Editing a nanobody against a DUF45 protein

The target was an archaeal DUF45 domain-containing protein, possibly a single domain of it: MNSQITSREKSYNNHKDLVEKILAEYMPQLGINSEVKVKLRNYKTRSAFCNLKTNTIYLNTVLLDLGEEVARYLLLHELIHIKQGKRYHNDEFYKLLYKFIPPEKVKIFQEQIIGELYNIISNAKQKHLANQEI

The starting nanobody, numbered sequentially along its chain, was: QVQLVESGGGLVQAGGSLRLSCAASGITSSINYEGWYRQAPGKERELVAGIFLKNGKIYYADSVKGRFTISRDNAKNTVYLQMNSLKPEDTAVYYCAASKSRSPIKFYWGQGTQVTVSS

Here is the predicted structure of the unmutated complex.
Amino acid sequence: MNSQITSREKSYNNHKDLVEKILAEYMPQLGINSEVKVKLRNYKTRSAFCNLKTNTIYLNTVLLDLGEEVARYLLLHELIHIKQGKRYHNDEFYKLLYKFIPPEKVKIFQEQIIGELYNIISNAKQKHLANQEI
Amino acid sequence: QVQLVESGGGLVQAGGSLRLSCAASGITSSINYEGWYRQAPGKERELVAGIFLKNGKIYYADSVKGRFTISRDNAKNTVYLQMNSLKPEDTAVYYCAASKSRSPIKFYWGQGTQVTVSS
């Protein structure tokens, strides 16, 4: 009980610190002077997305455990949408993204994200089926 | 409102040292992050060093590790950047930035101080 609550609170604080570090790195370089909110949520099928009206990034907390480089990719991706005010991916989006993260690394991070989301979904389905057998 | 004032820039020969200061004033009680950024002509502003006040964690750009040291005097609300072994590539306008500990995240900026490193 106590160790699980403490471990979860410590993990959340580490994720918050990581997000603040990454925003401190990228927001100035992208010239984002507006306020940005980041909300950490657990998702099964979503990695990250943003609300352009509120400048809010929603970030799948589970994916932050894949490491700092994946977290940097996820946040940078959404920050570029905030900078452009557009949800779609045009040539200028990729030019900005690749300025900071080479295309070959982006591909690796996308594969890691997809793999983790698949594991989350697969584990949930196995747990659900096991409960129904009883 | 947070106001940031940088000082300590100037002209220095390669291999030399400078110490930048950034004094914070106004409503400073919620500040949790302070950082140094630099912008050379024709380039984007980049992170040089940052410090998180709540946990004391410090981060450096790879290009300055081992040469630059960020530190803070909490009583004076002042953050410092000690720059040693300066190179011509370090020439830039250096900016101090701060942000609050709570969402939403917004950066407050100083006016900048010029650092010029001659070869």

All structures and changes in binding were computed predictions, and none was checked by experiment.

The first trial made the edits Y59H/F107V. In the nanobody, Tyr59 of CDR2 lay against target Lys21, and Phe107 of CDR3 covered Leu23, Ala24 and Met27 on the same target helix. Predicted binding became far weaker, and the starting design remained the parent sequence, the basis for further edits. The variant could not be placed reliably on the target. Valine was probably too small for the hydrophobic patch, although losing Tyr59 may also have mattered.

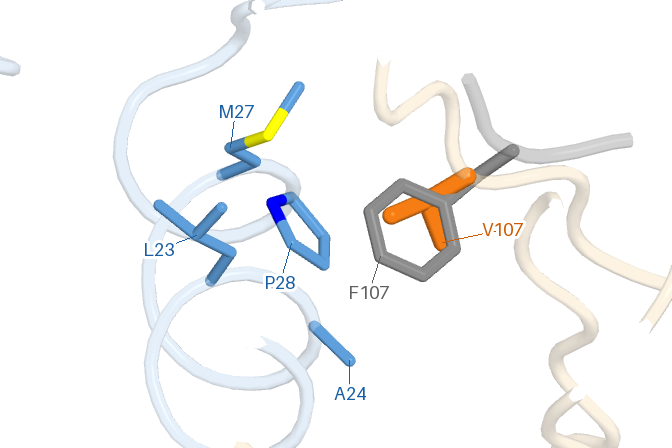
F107V near target Leu23, Ala24, Met27 and Pro28, with the old side chain gray, the new one orange and target residues blue. In every panel, a dashed line is a polar contact in that particular model; a bond that most other predictions lack is treated as absent in the text.

Trial 2 combined N32R/I105V. Asn32 in CDR1 only grazed target Glu20, while Ile105 in CDR3 rested on target Leu23 and Met27 and shared a backbone hydrogen bond with Val36. Predicted binding was far stronger, and both edits entered the parent sequence. Arg32 formed a salt bridge with Glu20, and Val105 kept the isoleucine's contacts, though binder Tyr37 lost its packing against Ala24 and binder Asn55 its hydrogen bond to Asp17. The new charge pair was the likelier cause, but neither edit was tested alone.

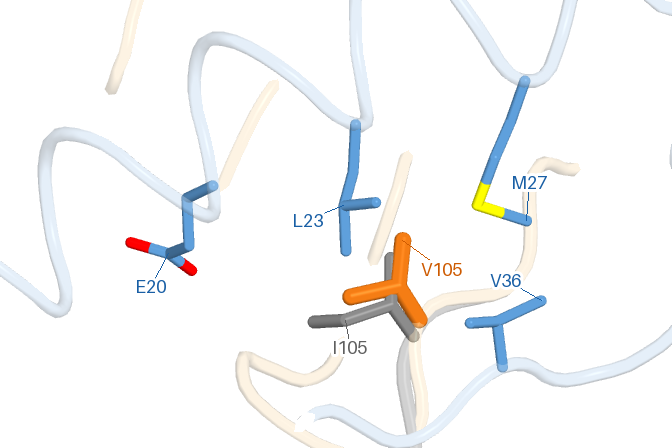
I105V with target Glu20, Leu23, Met27 and Val36.

Trial 3 introduced Y33L/P104V. Tyr33 in CDR1 sat against target Ala24, and Pro104 in CDR3 against target Glu35 and Lys37. The pair greatly weakened predicted binding and was dropped. Leu33 scarcely reached Ala24, whereas Val104 kept both neighbours. Leucine may have left a gap over the small alanine, or removing proline may have loosened the loop.

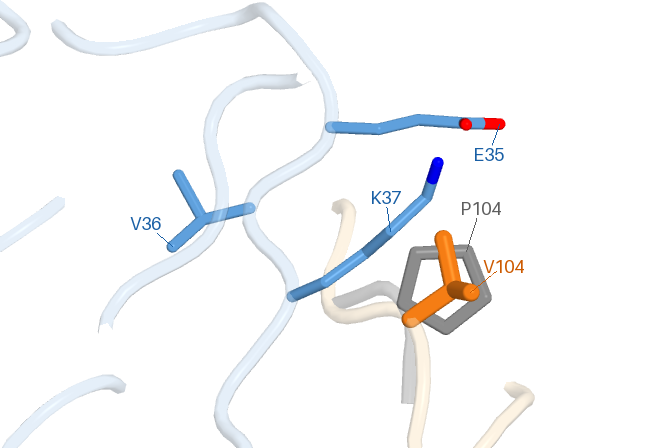
P104V beside target Glu35, Val36 and Lys37.

In trial 4, F107E alone replaced the ring lying over target Leu23, Ala24, Met27 and Pro28. Binding was predicted to be far weaker, so Phe107 stayed. No dependable model of the complex emerged. A carboxylate would have to shed water to enter this nonpolar patch and would find no compensating charge, which probably explained the loss.

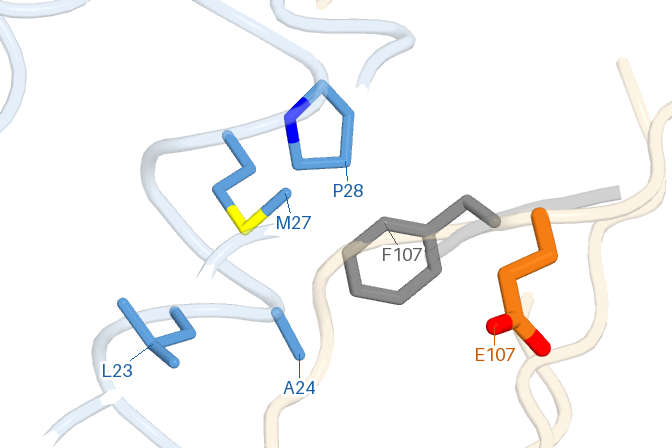
F107E laid onto the parent's pose, with target Leu23, Ala24, Met27 and Pro28.

Trial 5 tested S103D/K106R in CDR3. Ser103 brushed the target strand at Lys37 and Val38, and Lys106 leaned on target Glu35. Predicted binding hardly moved, and neither edit was kept. Asp103 met Lys37 and hydrogen-bonded to the Val38 backbone, and Arg106 stayed on Glu35. Binder Pro104 lost contact with Lys37, so gains and losses may have cancelled.

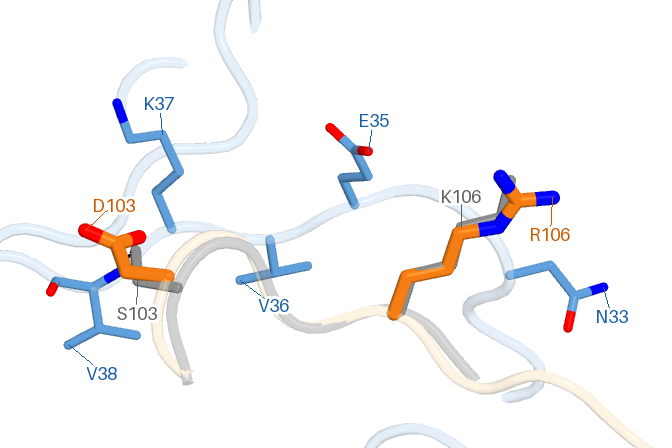
S103D/K106R with target Asn33, Glu35, Lys37 and Val38.

Trial 6 brought R32E/S101L. Arg32 held the salt bridge to target Glu20, while Ser101 in CDR3 had no consistent partner. The result was much weaker predicted binding, and the variant was discarded. Glu32 put a negative charge beside Glu20, and Leu101 settled against that same glutamate. Binder Phe52 lost Glu20, and binder Arg102 lost target Lys16 and Asp17. Turning attraction into repulsion was a plausible cause, consistent with trial 2, though the leucine may have contributed.

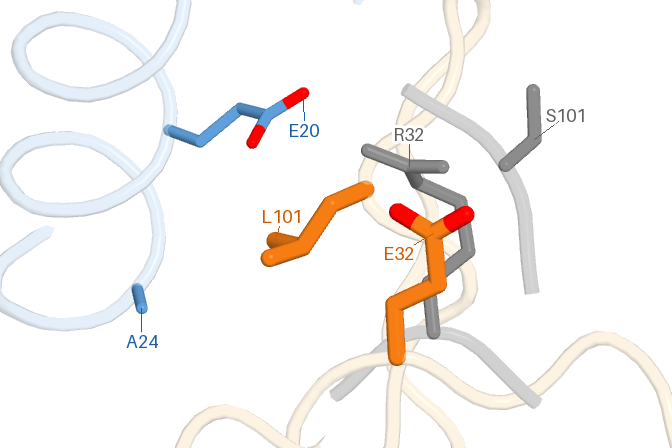
R32E/S101L near target Glu20 and Ala24.

Trial 7 applied S103D by itself, replacing the serine that skimmed target Lys37 and Val38. Predicted binding stayed about the same, and the parent sequence was retained. Asp103 made salt bridges with target Lys16 and Lys39 and a hydrogen bond to the Val38 backbone, but binder Arg102 lost a salt bridge to Glu20. That loss, or the cost of taking charges out of water, may have offset the new bonds.

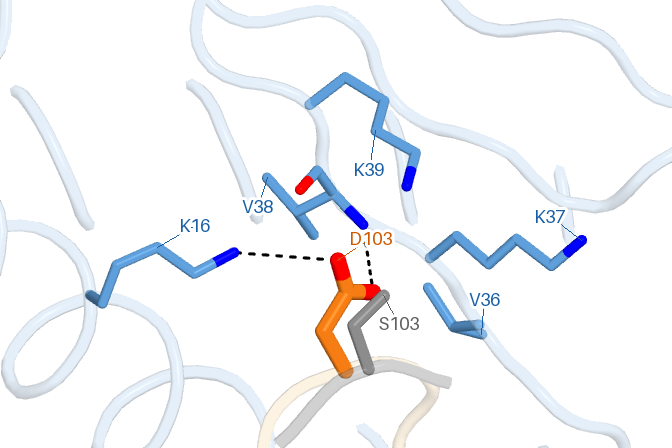
S103D among target Lys16, Lys37, Val38 and Lys39.

In trial 8, P104R exchanged the proline resting on target Glu35 and Lys37. Predicted binding grew stronger, and the edit was carried forward. Arg104 kept both contacts and added a salt bridge to Glu35, despite lying near the positive Lys37. Binder Arg102 gained a hydrogen bond to target Asn13 and lost its bridge to Glu20. A long, positive side chain seemed to suit this spot, and the proline was evidently dispensable.

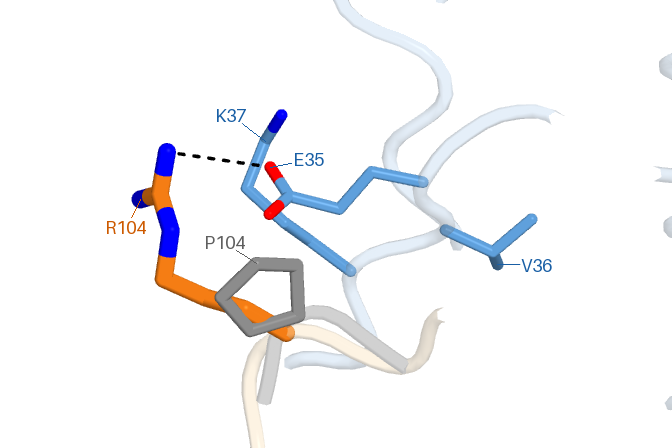
P104R alongside target Glu35, Val36 and Lys37.

Trial 9 paired S99T/S103D in CDR3. Ser99 had no lasting target contact, and Ser103 lightly touched target Lys16 and Val36 to Val38. With stronger predicted binding, this variant became the parent sequence. Asp103 formed a salt bridge with Lys16 and a backbone hydrogen bond with Val38, while Thr99 still had no steady partner. The charge of Arg104 no longer sat close to Lys37, though Phe107 lost Leu23. Because S103D had been neutral earlier, the gain may have depended on Arg104 next door or on an indirect effect of Thr99.

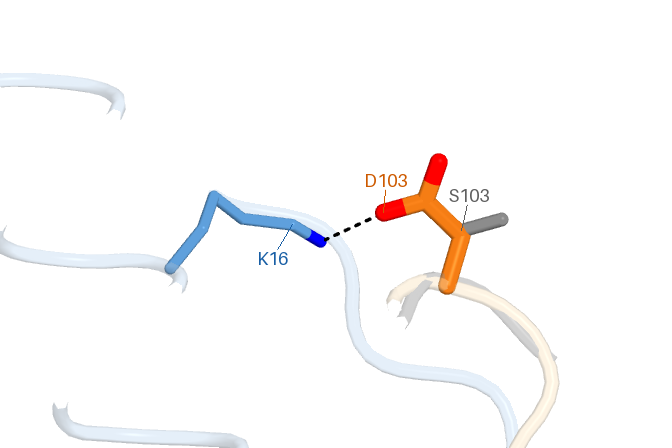
S103D and target Lys16.

Trial 10 made the edits F52Y/K106D. Phe52 in CDR2 lay across target Glu20 and Lys21, and Lys106 touched target Glu35. Predicted binding was weaker by a wide margin, and both edits were left behind. The modelled placement was too uncertain to show new contacts. Repulsion between Asp106 and Glu35 was one reasonable explanation.

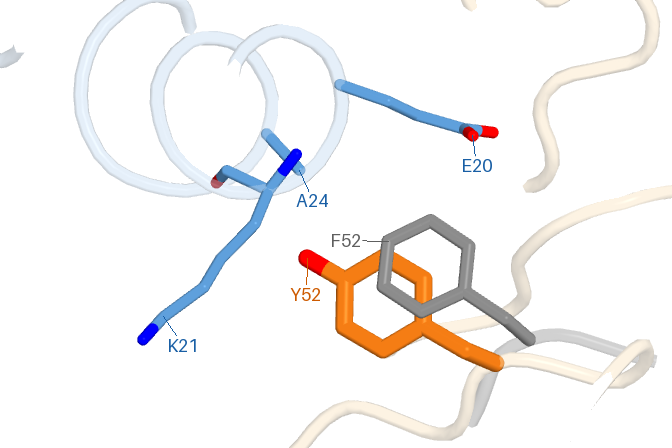
F52Y near target Glu20, Lys21 and Ala24.

Trial 11 tested R102Y in CDR3, where the arginine hydrogen-bonded to target Asn13 and ran along Lys16 and Glu20. This weakened predicted binding, so Arg102 remained. Tyr102 preserved the packing but not the hydrogen bond, and neighbouring Asp103 lost its bridge to Lys16. A new salt bridge from binder Lys57 to target Asp17 apparently did not make up for the disturbed polar network.

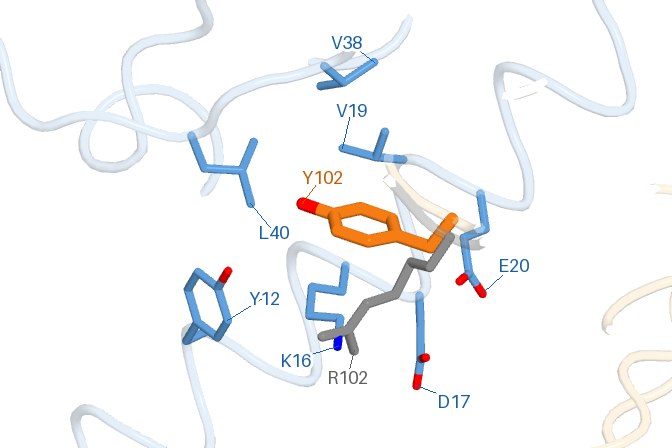
R102Y among target Tyr12, Lys16, Asp17 and Glu20.

Trial 12 combined F52N/D103W. Phe52 covered target Glu20 and Lys21, and Asp103 engaged target Lys16 and the Val38 backbone. Little changed in predicted binding, and the parent sequence stood. Asn52 hydrogen-bonded to Glu20, while Trp103 kept the backbone bond and spread over target Lys16, Val38 and Leu40. Added packing may have replaced the lost salt bridge, though opposing effects of the two edits could not be excluded.

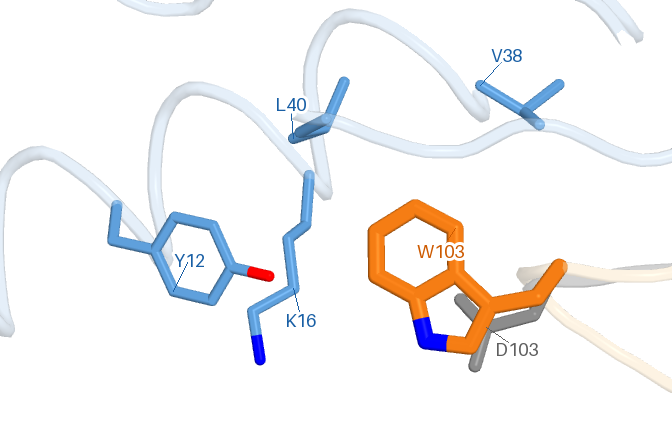
D103W with target Tyr12, Lys16, Val38 and Leu40.

Trial 13 introduced R102H/R104H. Arg102 contacted target Asn13, Lys16 and Glu20, and Arg104 lay on target Glu35 and Lys37. Far weaker predicted binding ruled the pair out. The histidines kept the packing partners, but the Asn13 bond was absent and binder Arg32 came close to the positive target Lys16. These shifts only partly explained so large a loss. Histidine, being shorter and mostly uncharged, probably complemented the glutamates poorly.

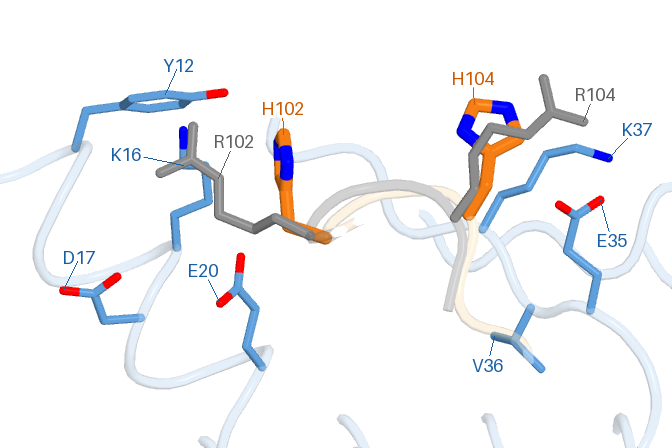
R102H/R104H with target Lys16, Glu20, Glu35 and Lys37.

In trial 14, Y59E/F107S replaced the tyrosine on target Lys21 and the phenylalanine on target Ala24, Met27 and Pro28. Predicted binding turned much weaker, and the edits were rejected. No trustworthy binding arrangement was found, as with the earlier replacements of Phe107. Loss of that large hydrophobic ring was the likely common cause, leaving the role of Tyr59 unresolved.

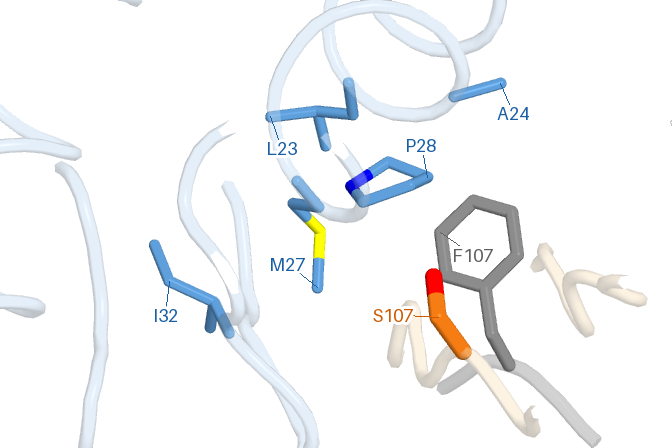
F107S near target Leu23, Ala24, Met27, Pro28 and Ile32.

Trial 15 tried F52Y/K106H, changing the ring on target Glu20 and Lys21 and the lysine on target Glu35. Predicted binding was essentially level, and neither edit was adopted. Tyr52 kept Glu20, His106 kept Glu35, and binder Arg102 gained a salt bridge to target Asp17. Since Tyr52 was tolerated here, the loss in trial 10 more likely came from the aspartate at position 106.

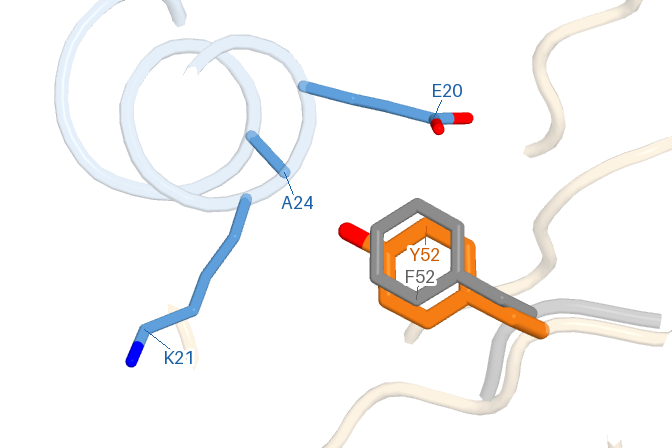
F52Y beside target Glu20, Lys21 and Ala24.

Trial 16 made the edit R104K at the arginine lying on target Glu35 and Lys37. Predicted binding was about equal, and Arg104 was retained. Lys104 touched the same residues, suggesting that either long, positive side chain could serve.

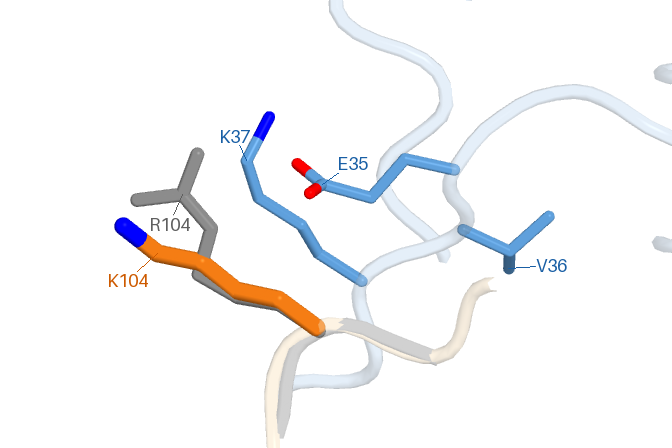
R104K with target Glu35, Val36 and Lys37.

The best design came from trial 9, carried N32R/S99T/S103D/P104R/I105V, and had far stronger predicted binding than the start: QVQLVESGGGLVQAGGSLRLSCAASGITSSIRYEGWYRQAPGKERELVAGIFLKNGKIYYADSVKGRFTISRDNAKNTVYLQMNSLKPEDTAVYYCAATKSRDRVKFYWGQGTQVTVSS

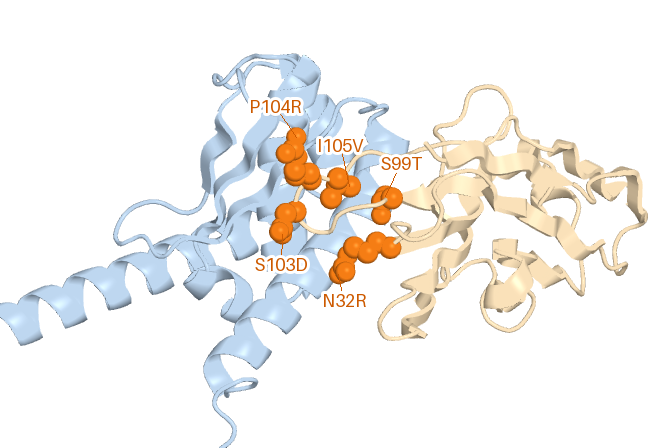
The whole final complex, with the target pale blue, the binder pale orange and side chains that differ from the start as orange spheres.

Overall, the predictions favored a hydrophobic centre bordered by complementary charges. Binder Phe107 and Val105 covered the target helix from Leu23 to Pro28, supported by Tyr33 and the unedited framework residues Tyr37 and Trp109, while Phe52 and Tyr59 lay on target Lys21. Around this centre, they favored arginine at binder positions 32 and 102 near target Glu20, and arginine or lysine at 104 near target Glu35. The backbones of binder residues 103 and 105 paired with target Val38 and Val36, and the side chains at 52 and 103 appeared fairly permissive.

The clearest things to avoid were a small or charged replacement for binder Phe107 and the loss of Arg102. On the less direct evidence of paired edits, the predictions also disfavored acidic side chains at binder positions 32 and 106, both facing target glutamates, and suggested keeping the aromatic ring at 33.